Design notebook: an antibody Fv against a COQ10 START domain protein

The target was the coenzyme Q-binding protein COQ10 START domain-containing protein from Oxalobacter, possibly a single domain of the full protein. Proteins of this family are associated with binding coenzyme Q, a greasy lipid. Everything below, structures and outcomes alike, was computed from models, and none of it has been tested at the bench.

Target sequence: MTIVHKSVVLSYSAEQMYALVENIEAYPSFLPWCDSVDVQRDNVNHTAVATISINFCGIRQSFSTCNVNVAPVSIQMRLVRGPFRKLDGRWIFTALNDRQCRVELHLAYEFSHFFLEKLIGPVFDIVTSSLVDSFCERAKKVYG

Starting design, VH and VL: VH: EVQLVESGGGLVKPGGSLKLSCAASGFTSLTSAMSWVRQTPEKRLEWVAMILVRTGDIYYPDSVKGRFTISRDNAKNTLYLQMSSLRSEDTAMYYCARLDLITNREYWGQGTLVTVSS VL: DIQMTQSPASQSASLGESVTITCLASQTIGDDLAWYQQKPGKSPQLLIYAASNLADGVPSRFSGSGSGTKFSFKISSLQAEDFVSYYCQQMGSEVLTFGGGTKLEIK

Predicted complex (target, then binder):
């Protein structure tokens, strides 16, 4: 089981940061490891099924999550399909004031078997450890 | 078509050494694990070595650790098993296998017979 | 090392019947179990990976189930070519181990 917990305070509102992270369709345009996405949204229930295709150092892999959105507070992600025995994640956006928020990412994952973990684990660790920083850079480009 | 062809088997005395080769046709993807698996005269299957192509990580069971060495020559697309300090219980048909850890496609050679006897 | 106890060691059955073979792992391996078929004089051939997924080109009469320590392999509607040997293999650790095998014989 690999656990990722990242937290950062940013000079953007919780609404702004939630909007960036929830806009999964834009991921391929600014995440260099993200090859493509497919997002099927249910706006009545505030859920989405997202399939994310990773291409990093010649390793190609995809996975799907079911996301439950509580705007602008949280996005919870659960495994639907992929090379994982377990995958569970949550983004949390805490408003500190009108212009600042705390952005947290909590991920827990375990790959299907030992050799798959050895092959993909280092790649996926790099991807997940860089996520918060990538959204920080994206916020600068989008909001100034 | 992917083909794996083992060679280098034969008769050897206890304590002796032997080097097996597995020539692969076609490309070997970076997502592959290559292994040696043996089948004893009693038809038991025993895994004896594995190498991950991308990382070069190597794994052995305790029964052969320190006596067997797996290696790969990328330029020749050939897998090797160097066996030393051979024992009678090492007598088996030795197979080369390739598993793609992403697609789960698996390929086996025909085997090469190793007989360890006085 | 994880020990795999495969049963039965041999099984007789008639064409068109169904058979079930079991493997017990000495410790939990999640779903990291494969099933292999071996015809006489040939190398093993993968049938099922990750306990329940059919390998490419494997007929649907083969199926697998289980997780943790207990796993089952079933052949429905046995055909003449199915009367060969079968092995389970675990990949739940860095040391792979096989079950002892099951020889399926025509009655």

Residues are numbered sequentially along each chain, so the numbers differ from the usual antibody schemes. In the model, the starting Fv sat on a largely greasy patch of the target. F114, F115 and L119 lay on helices at its center, with strand residues I59 and R85 and loop residues C57 and H113 around them. From VH, M50 and Y59 rested on target F115, and Y59 also reached F114. L101 touched F115 and L119, while T31 and I102 touched L119. R54 hydrogen-bonded to the backbone of C57 and lay against I59 and L119. From VL, M91 and L96 met F115, E94 met F114, and D32 formed a salt bridge with R85 while resting on H113. Each candidate below was compared with the parent sequence, meaning the best design up to that point.

1. The first candidate carried one VH mutation, L to R at position 52 in CDR-H2. Its predicted effect was negative, and the parent sequence was kept. L52 had made only slight contact with target F115 and K118. The model gave no dependable placement for R52, so its new contacts cannot be read. One likely reason is charge: arginine and target K118 are both positive, and a greasy side chain was given up beside F115.

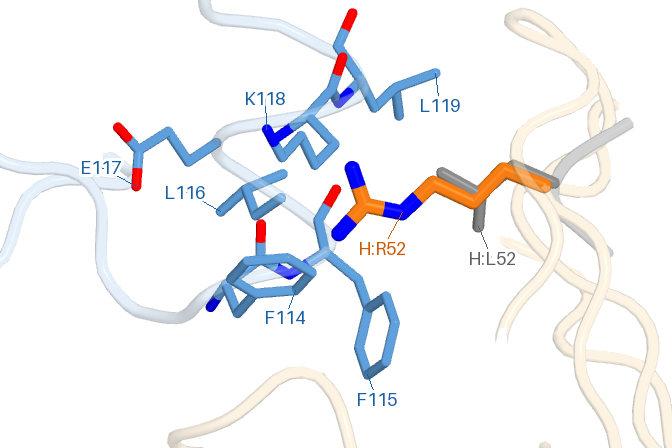
VH L52R laid onto the earlier design's pose, with the old side chain in gray, the new one in orange and target residues including F115, K118 and L119 in blue. In every panel, a dashed line is a polar contact in that particular model; the discussion ignores those that don't recur across predictions.

2. Next came VH D to E at position 57, also in CDR-H2. The predicted effect was neutral, and the parent sequence did not change. D57 had only grazed target K118, and the placement of E57 was too uncertain to interpret. Both side chains are negative and differ by one carbon in length, which probably explains why so little changed.

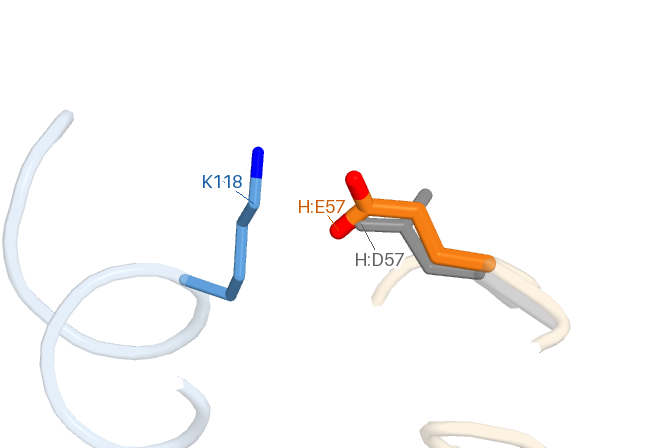
VH D57E beside target K118.

3. This candidate had VL S to M at position 93 in CDR-L3. Again the predicted effect was neutral, and the mutation was not carried forward. S93 sat at the margin of target F114 and F115, touching both lightly. Methionine offered more greasy surface near two phenylalanines, but its modeled position was unreliable, so the contacts do not show why that brought no gain.

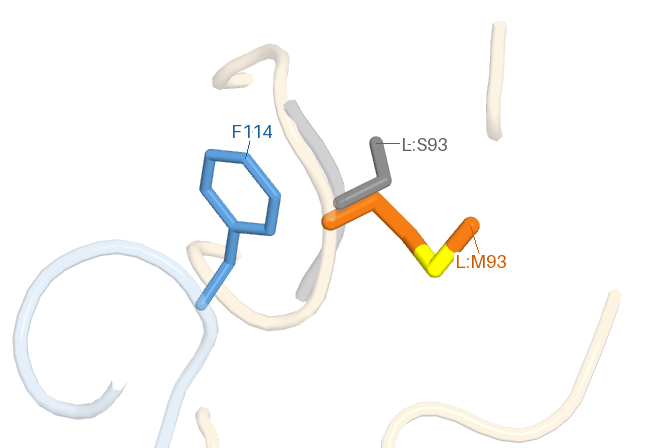
VL S93M near target F114.

4. Two VL mutations were made together, G to Y at position 30 in CDR-L1 and M to I at position 91 in CDR-L3. The predicted effect was strongly positive, and the pair entered the parent sequence. G30 had scarcely met target R85, whereas Y30 lay against it. I91 kept the contact with F115 that M91 had made and added one with H113. A plausible reading is that the pair buried more surface, with an aromatic ring against arginine and a compact aliphatic chain beside F115. The candidate does not show how much each mutation contributed.

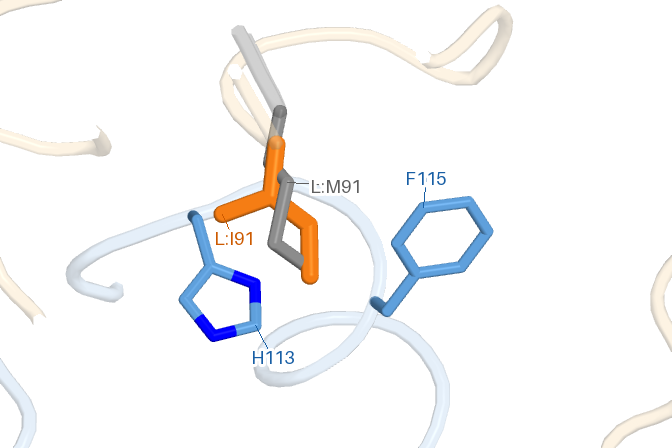
VL M91I with target H113 and F115.

5. Here VH R to N at position 54 was paired with VL D to E at position 32. The predicted effect was negative, so both were dropped. R54 had hydrogen-bonded to the backbone of target C57 and touched I59 and L119; N54 kept only a faint contact with L119. E32 preserved the salt bridge to R85 and the contact with H113, and added contacts with S112 and the backbone of H113. The visible losses were therefore at position 54, where the short, polar asparagine may have been a poor match for I59, but the pairing leaves the blame unsettled.

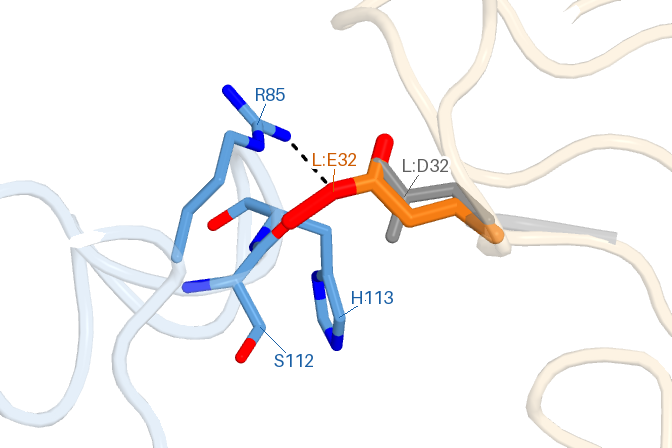
VL D32E with target R85, S112 and H113.

6. The mutations were VH I to F at position 102 in CDR-H3 and VL Y to F at position 30. The predicted effect was strongly negative, and the parent sequence stood. In that parent, I102 touched target Q61, L119 and I120, and Y30 lay on R85. Neither new phenylalanine could be placed with any assurance, so the contacts do not explain the result or divide it between the two mutations.

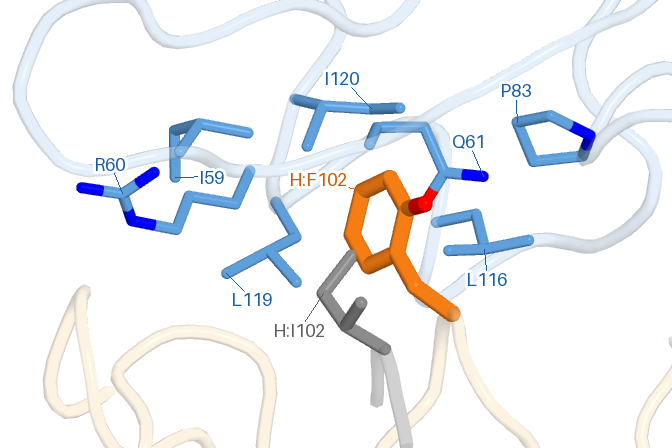
VH I102F with target residues including Q61, L119 and I120.

7. A single VL mutation followed, L to W at position 96 in CDR-L3. The predicted effect was negative, and leucine was retained. W96 still rested on target F115, as L96 had, but neighboring I91 lost its own contact with F115. Tryptophan is much larger than leucine, so it may have crowded I91 away from a surface the two had shared.

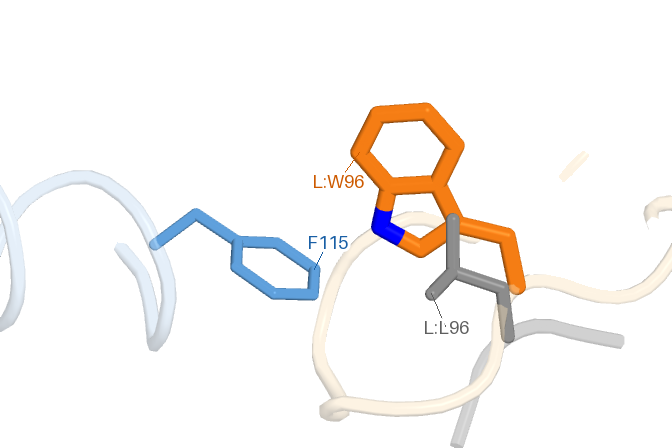
VL L96W against target F115.

8. This candidate joined VH R to A at position 54 with VL G to D at position 92 in CDR-L3. The predicted effect was positive, and both mutations were carried forward. A54 gave up the hydrogen bond to the backbone of target C57 and the contact with L119, but stayed against I59. D92 gained a salt bridge with R85 and a backbone-to-backbone hydrogen bond with F114, where G92 had made no steady contact. VH L30 also came to rest on G58. The new opposite-charge pairing with R85 may have outweighed what was lost at position 54, though the two mutations were never separated.

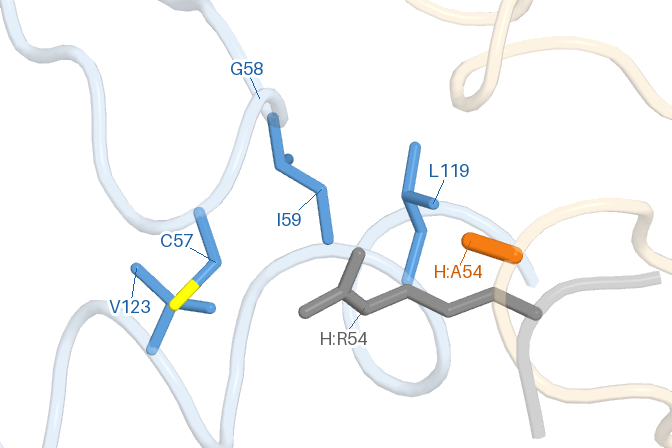
VH R54A with target residues including C57, I59 and L119.

9. Two VL positions changed again, Y to W at position 30 and I to R at position 91. The predicted effect was negative, and neither was kept. W30 still lay against target R85, much as Y30 had. R91 lost F115 altogether and only skimmed H113. The likelier problem was a charged chain replacing a greasy one beside F115, but the pair does not prove it.

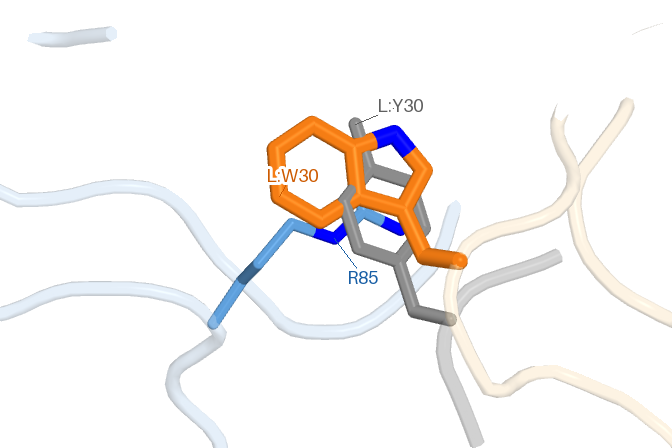
VL Y30W against target R85.

10. VH I to Y at position 102 was tried alone. The predicted effect was neutral, and isoleucine stayed. Y102 kept its contact with target Q61 but exchanged L119 and I120 for R60 and S62. Around it, VH T31 gained a hydrogen bond to the backbone of R60 and L52 came to rest on F115, while L101 lost its contact with F115. Gains and losses probably came close to canceling.

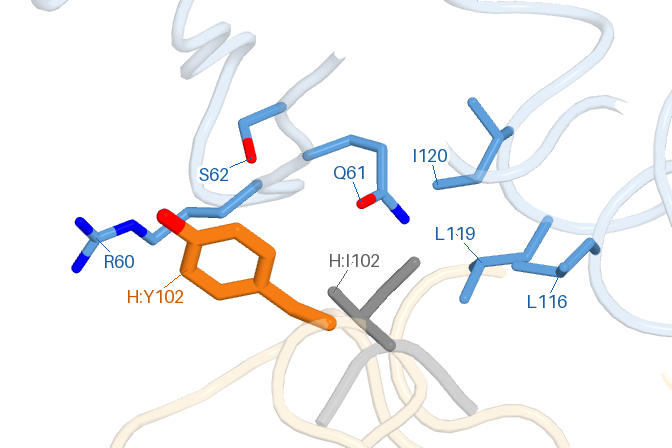
VH I102Y with target residues including R60, Q61, S62 and L119.

11. A lone VL mutation, D to N at position 32 in CDR-L1, came next. The predicted effect was positive, and N32 joined the parent sequence. D32 had formed a salt bridge with target R85; N32 gave that up, hydrogen-bonded to the backbone of S112 and stayed against H113. With D92 already pairing with R85, a second acid may have been dispensable, leaving the neutral amide the better fit.

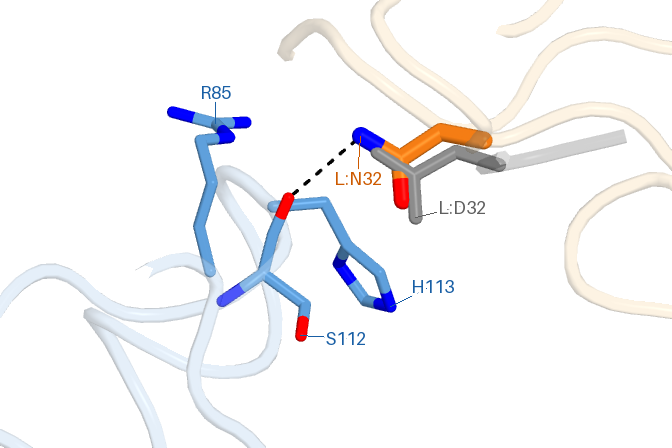
VL D32N with target R85, S112 and H113.

12. VL Y to F at position 30 returned, now with VL S to D at position 93. Together their predicted effect was neutral, and the parent sequence was unchanged. F30 lay on target R85 just as Y30 had, and D93 touched F114 and F115 as lightly as S93. The tyrosine hydroxyl is probably not essential here, although offsetting effects within the pair remain possible.

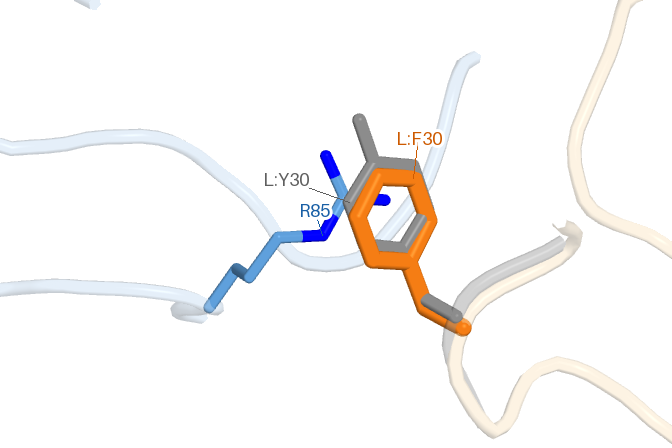
VL Y30F against target R85.

13. The mutations were VH L to Q at position 101 in CDR-H3 and VL S to H at position 93. The predicted effect was strongly negative, and both were discarded. Q101 held on to target L119 and made a hydrogen bond to the backbone of F115, but no longer packed against that residue. H93 touched F114 and F115 only lightly, as serine had. Elsewhere, VH I102 lost L119 and VL I91 lost F115. A polar side chain at position 101 may suit this greasy center poorly, though H93 cannot be cleared.

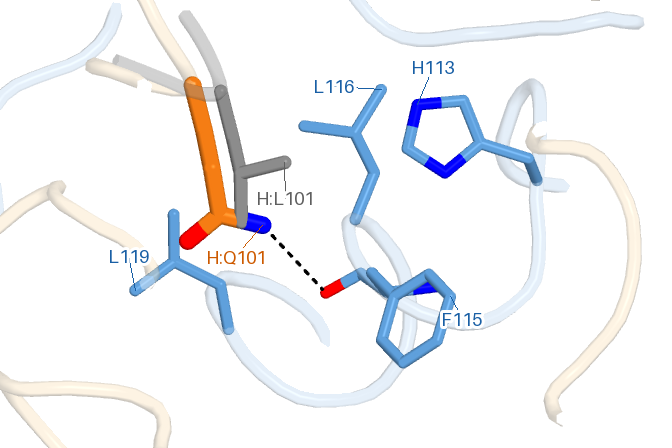
VH L101Q with target residues including F115 and L119.

14. VH L to Y at position 101 was combined with VL E to G at position 94. The predicted effect was strongly negative, and the parent sequence remained. Y101 kept F115 and L119 and added H113, while G94 reduced the contact with F114 to a light one, shared with F115. VH L52 gained L119, but VH T31 and I102 both lost it, and A54 lost I59. The bulkier tyrosine may have disturbed its neighbors, but the loss of the glutamate side chain could equally have contributed.

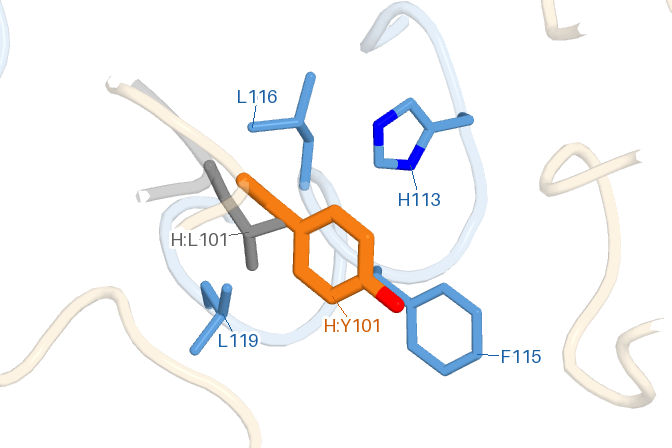
VH L101Y with target residues including H113, F115 and L119.

15. VL Y to D at position 30 was tested alone. The predicted effect was negative, and tyrosine stayed. D30 remained against target R85 and even formed a salt bridge with it. Since D92 already supplied a negative partner for R85, the added charge may not have repaid the loss of the aromatic ring.

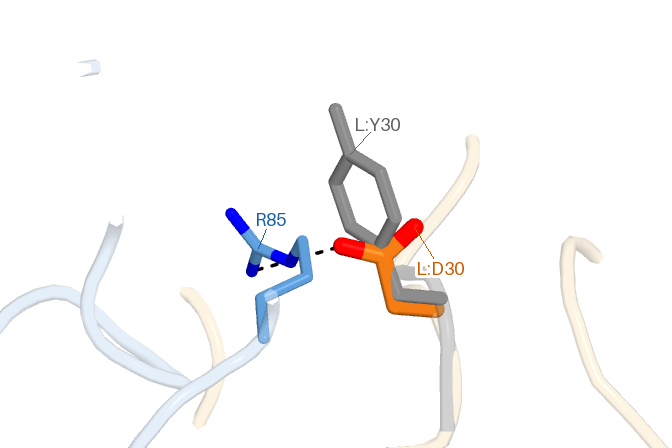
VL Y30D beside target R85.

16. This candidate paired VH L to W at position 30 in CDR-H1 with VL I to D at position 91. The predicted effect was strongly negative, and neither was adopted. W30 kept target I59 and exchanged G58 for L119. D91 gained a hydrogen bond to H113 and still touched it, but lost F115. VH L52 gained F115, while A54 lost I59 and D92 lost its backbone hydrogen bond with F114. Putting a charged group in place of a greasy one at position 91 is a reasonable suspect, with W30 not excluded.

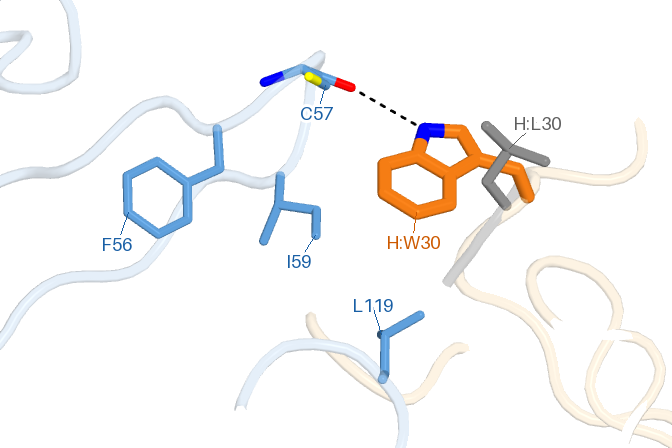
VH L30W, with the old binder laid onto the new pose, near target residues including I59 and L119.

17. VH M to W at position 50 was joined to VL E to Y at position 94. The predicted effect was strongly negative, and the parent sequence was retained. W50 still met target F115, and Y94 touched both F114 and F115. However, VH A54 lost I59 and VL I91 lost H113. Two large aromatic rings may have been too bulky for their surroundings, but the contacts do not say which mattered more.

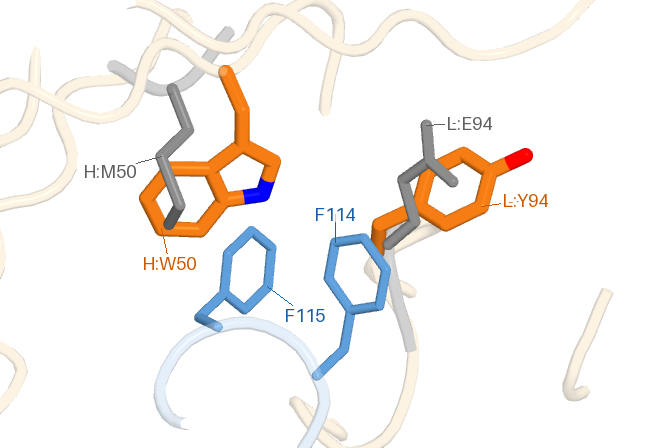
VH M50W and VL E94Y around target F114 and F115.

The best design overall was candidate 11. It differed from the start by R54A in VH and by G30Y, D32N, M91I and G92D in VL, and its predicted improvement over the start was large.

Final design, VH and VL: VH: EVQLVESGGGLVKPGGSLKLSCAASGFTSLTSAMSWVRQTPEKRLEWVAMILVATGDIYYPDSVKGRFTISRDNAKNTLYLQMSSLRSEDTAMYYCARLDLITNREYWGQGTLVTVSS VL: DIQMTQSPASQSASLGESVTITCLASQTIYDNLAWYQQKPGKSPQLLIYAASNLADGVPSRFSGSGSGTKFSFKISSLQAEDFVSYYCQQIDSEVLTFGGGTKLEIK

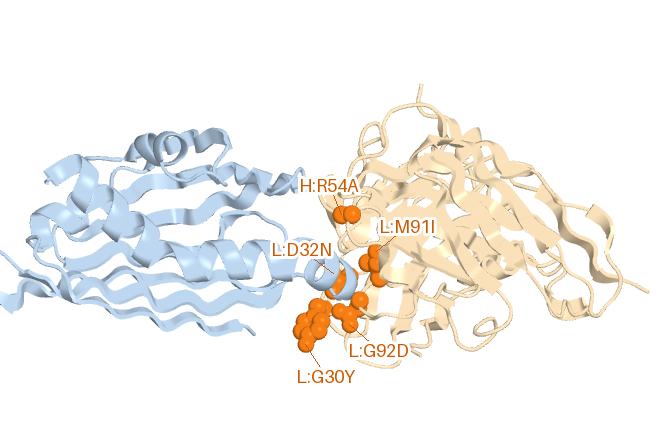
The whole final complex, with the target in pale blue, the binder in pale orange and the side chains that differ from the start as orange spheres.

The predictions favor a binder that covers target F114, F115 and L119 with well-fitted greasy side chains and meets R85 at the edge. In VH, leucine at position 101 looks central: glutamine and tyrosine there both appeared in strongly negative pairs, though never alone. M50 and Y59 also meet F115. Position 102 accepted isoleucine or tyrosine, position 54 can be a small alanine touching I59, and arginine at position 52 is best avoided.

In VL, leucine is favored over tryptophan at position 96. Isoleucine suits position 91, where arginine and aspartate appeared only in losing pairs. For R85, the predictions favor an aromatic ring at position 30 together with an acid at position 92; an acid at position 30 did not replace the ring. Asparagine is preferred to aspartate at position 32 when D92 is present. E94 is worth keeping, with less certainty, because both of its replacements were tested alongside other mutations. The broader caution is to avoid charge or excess bulk at the greasy center, and to judge a new contact by what its neighbors lose.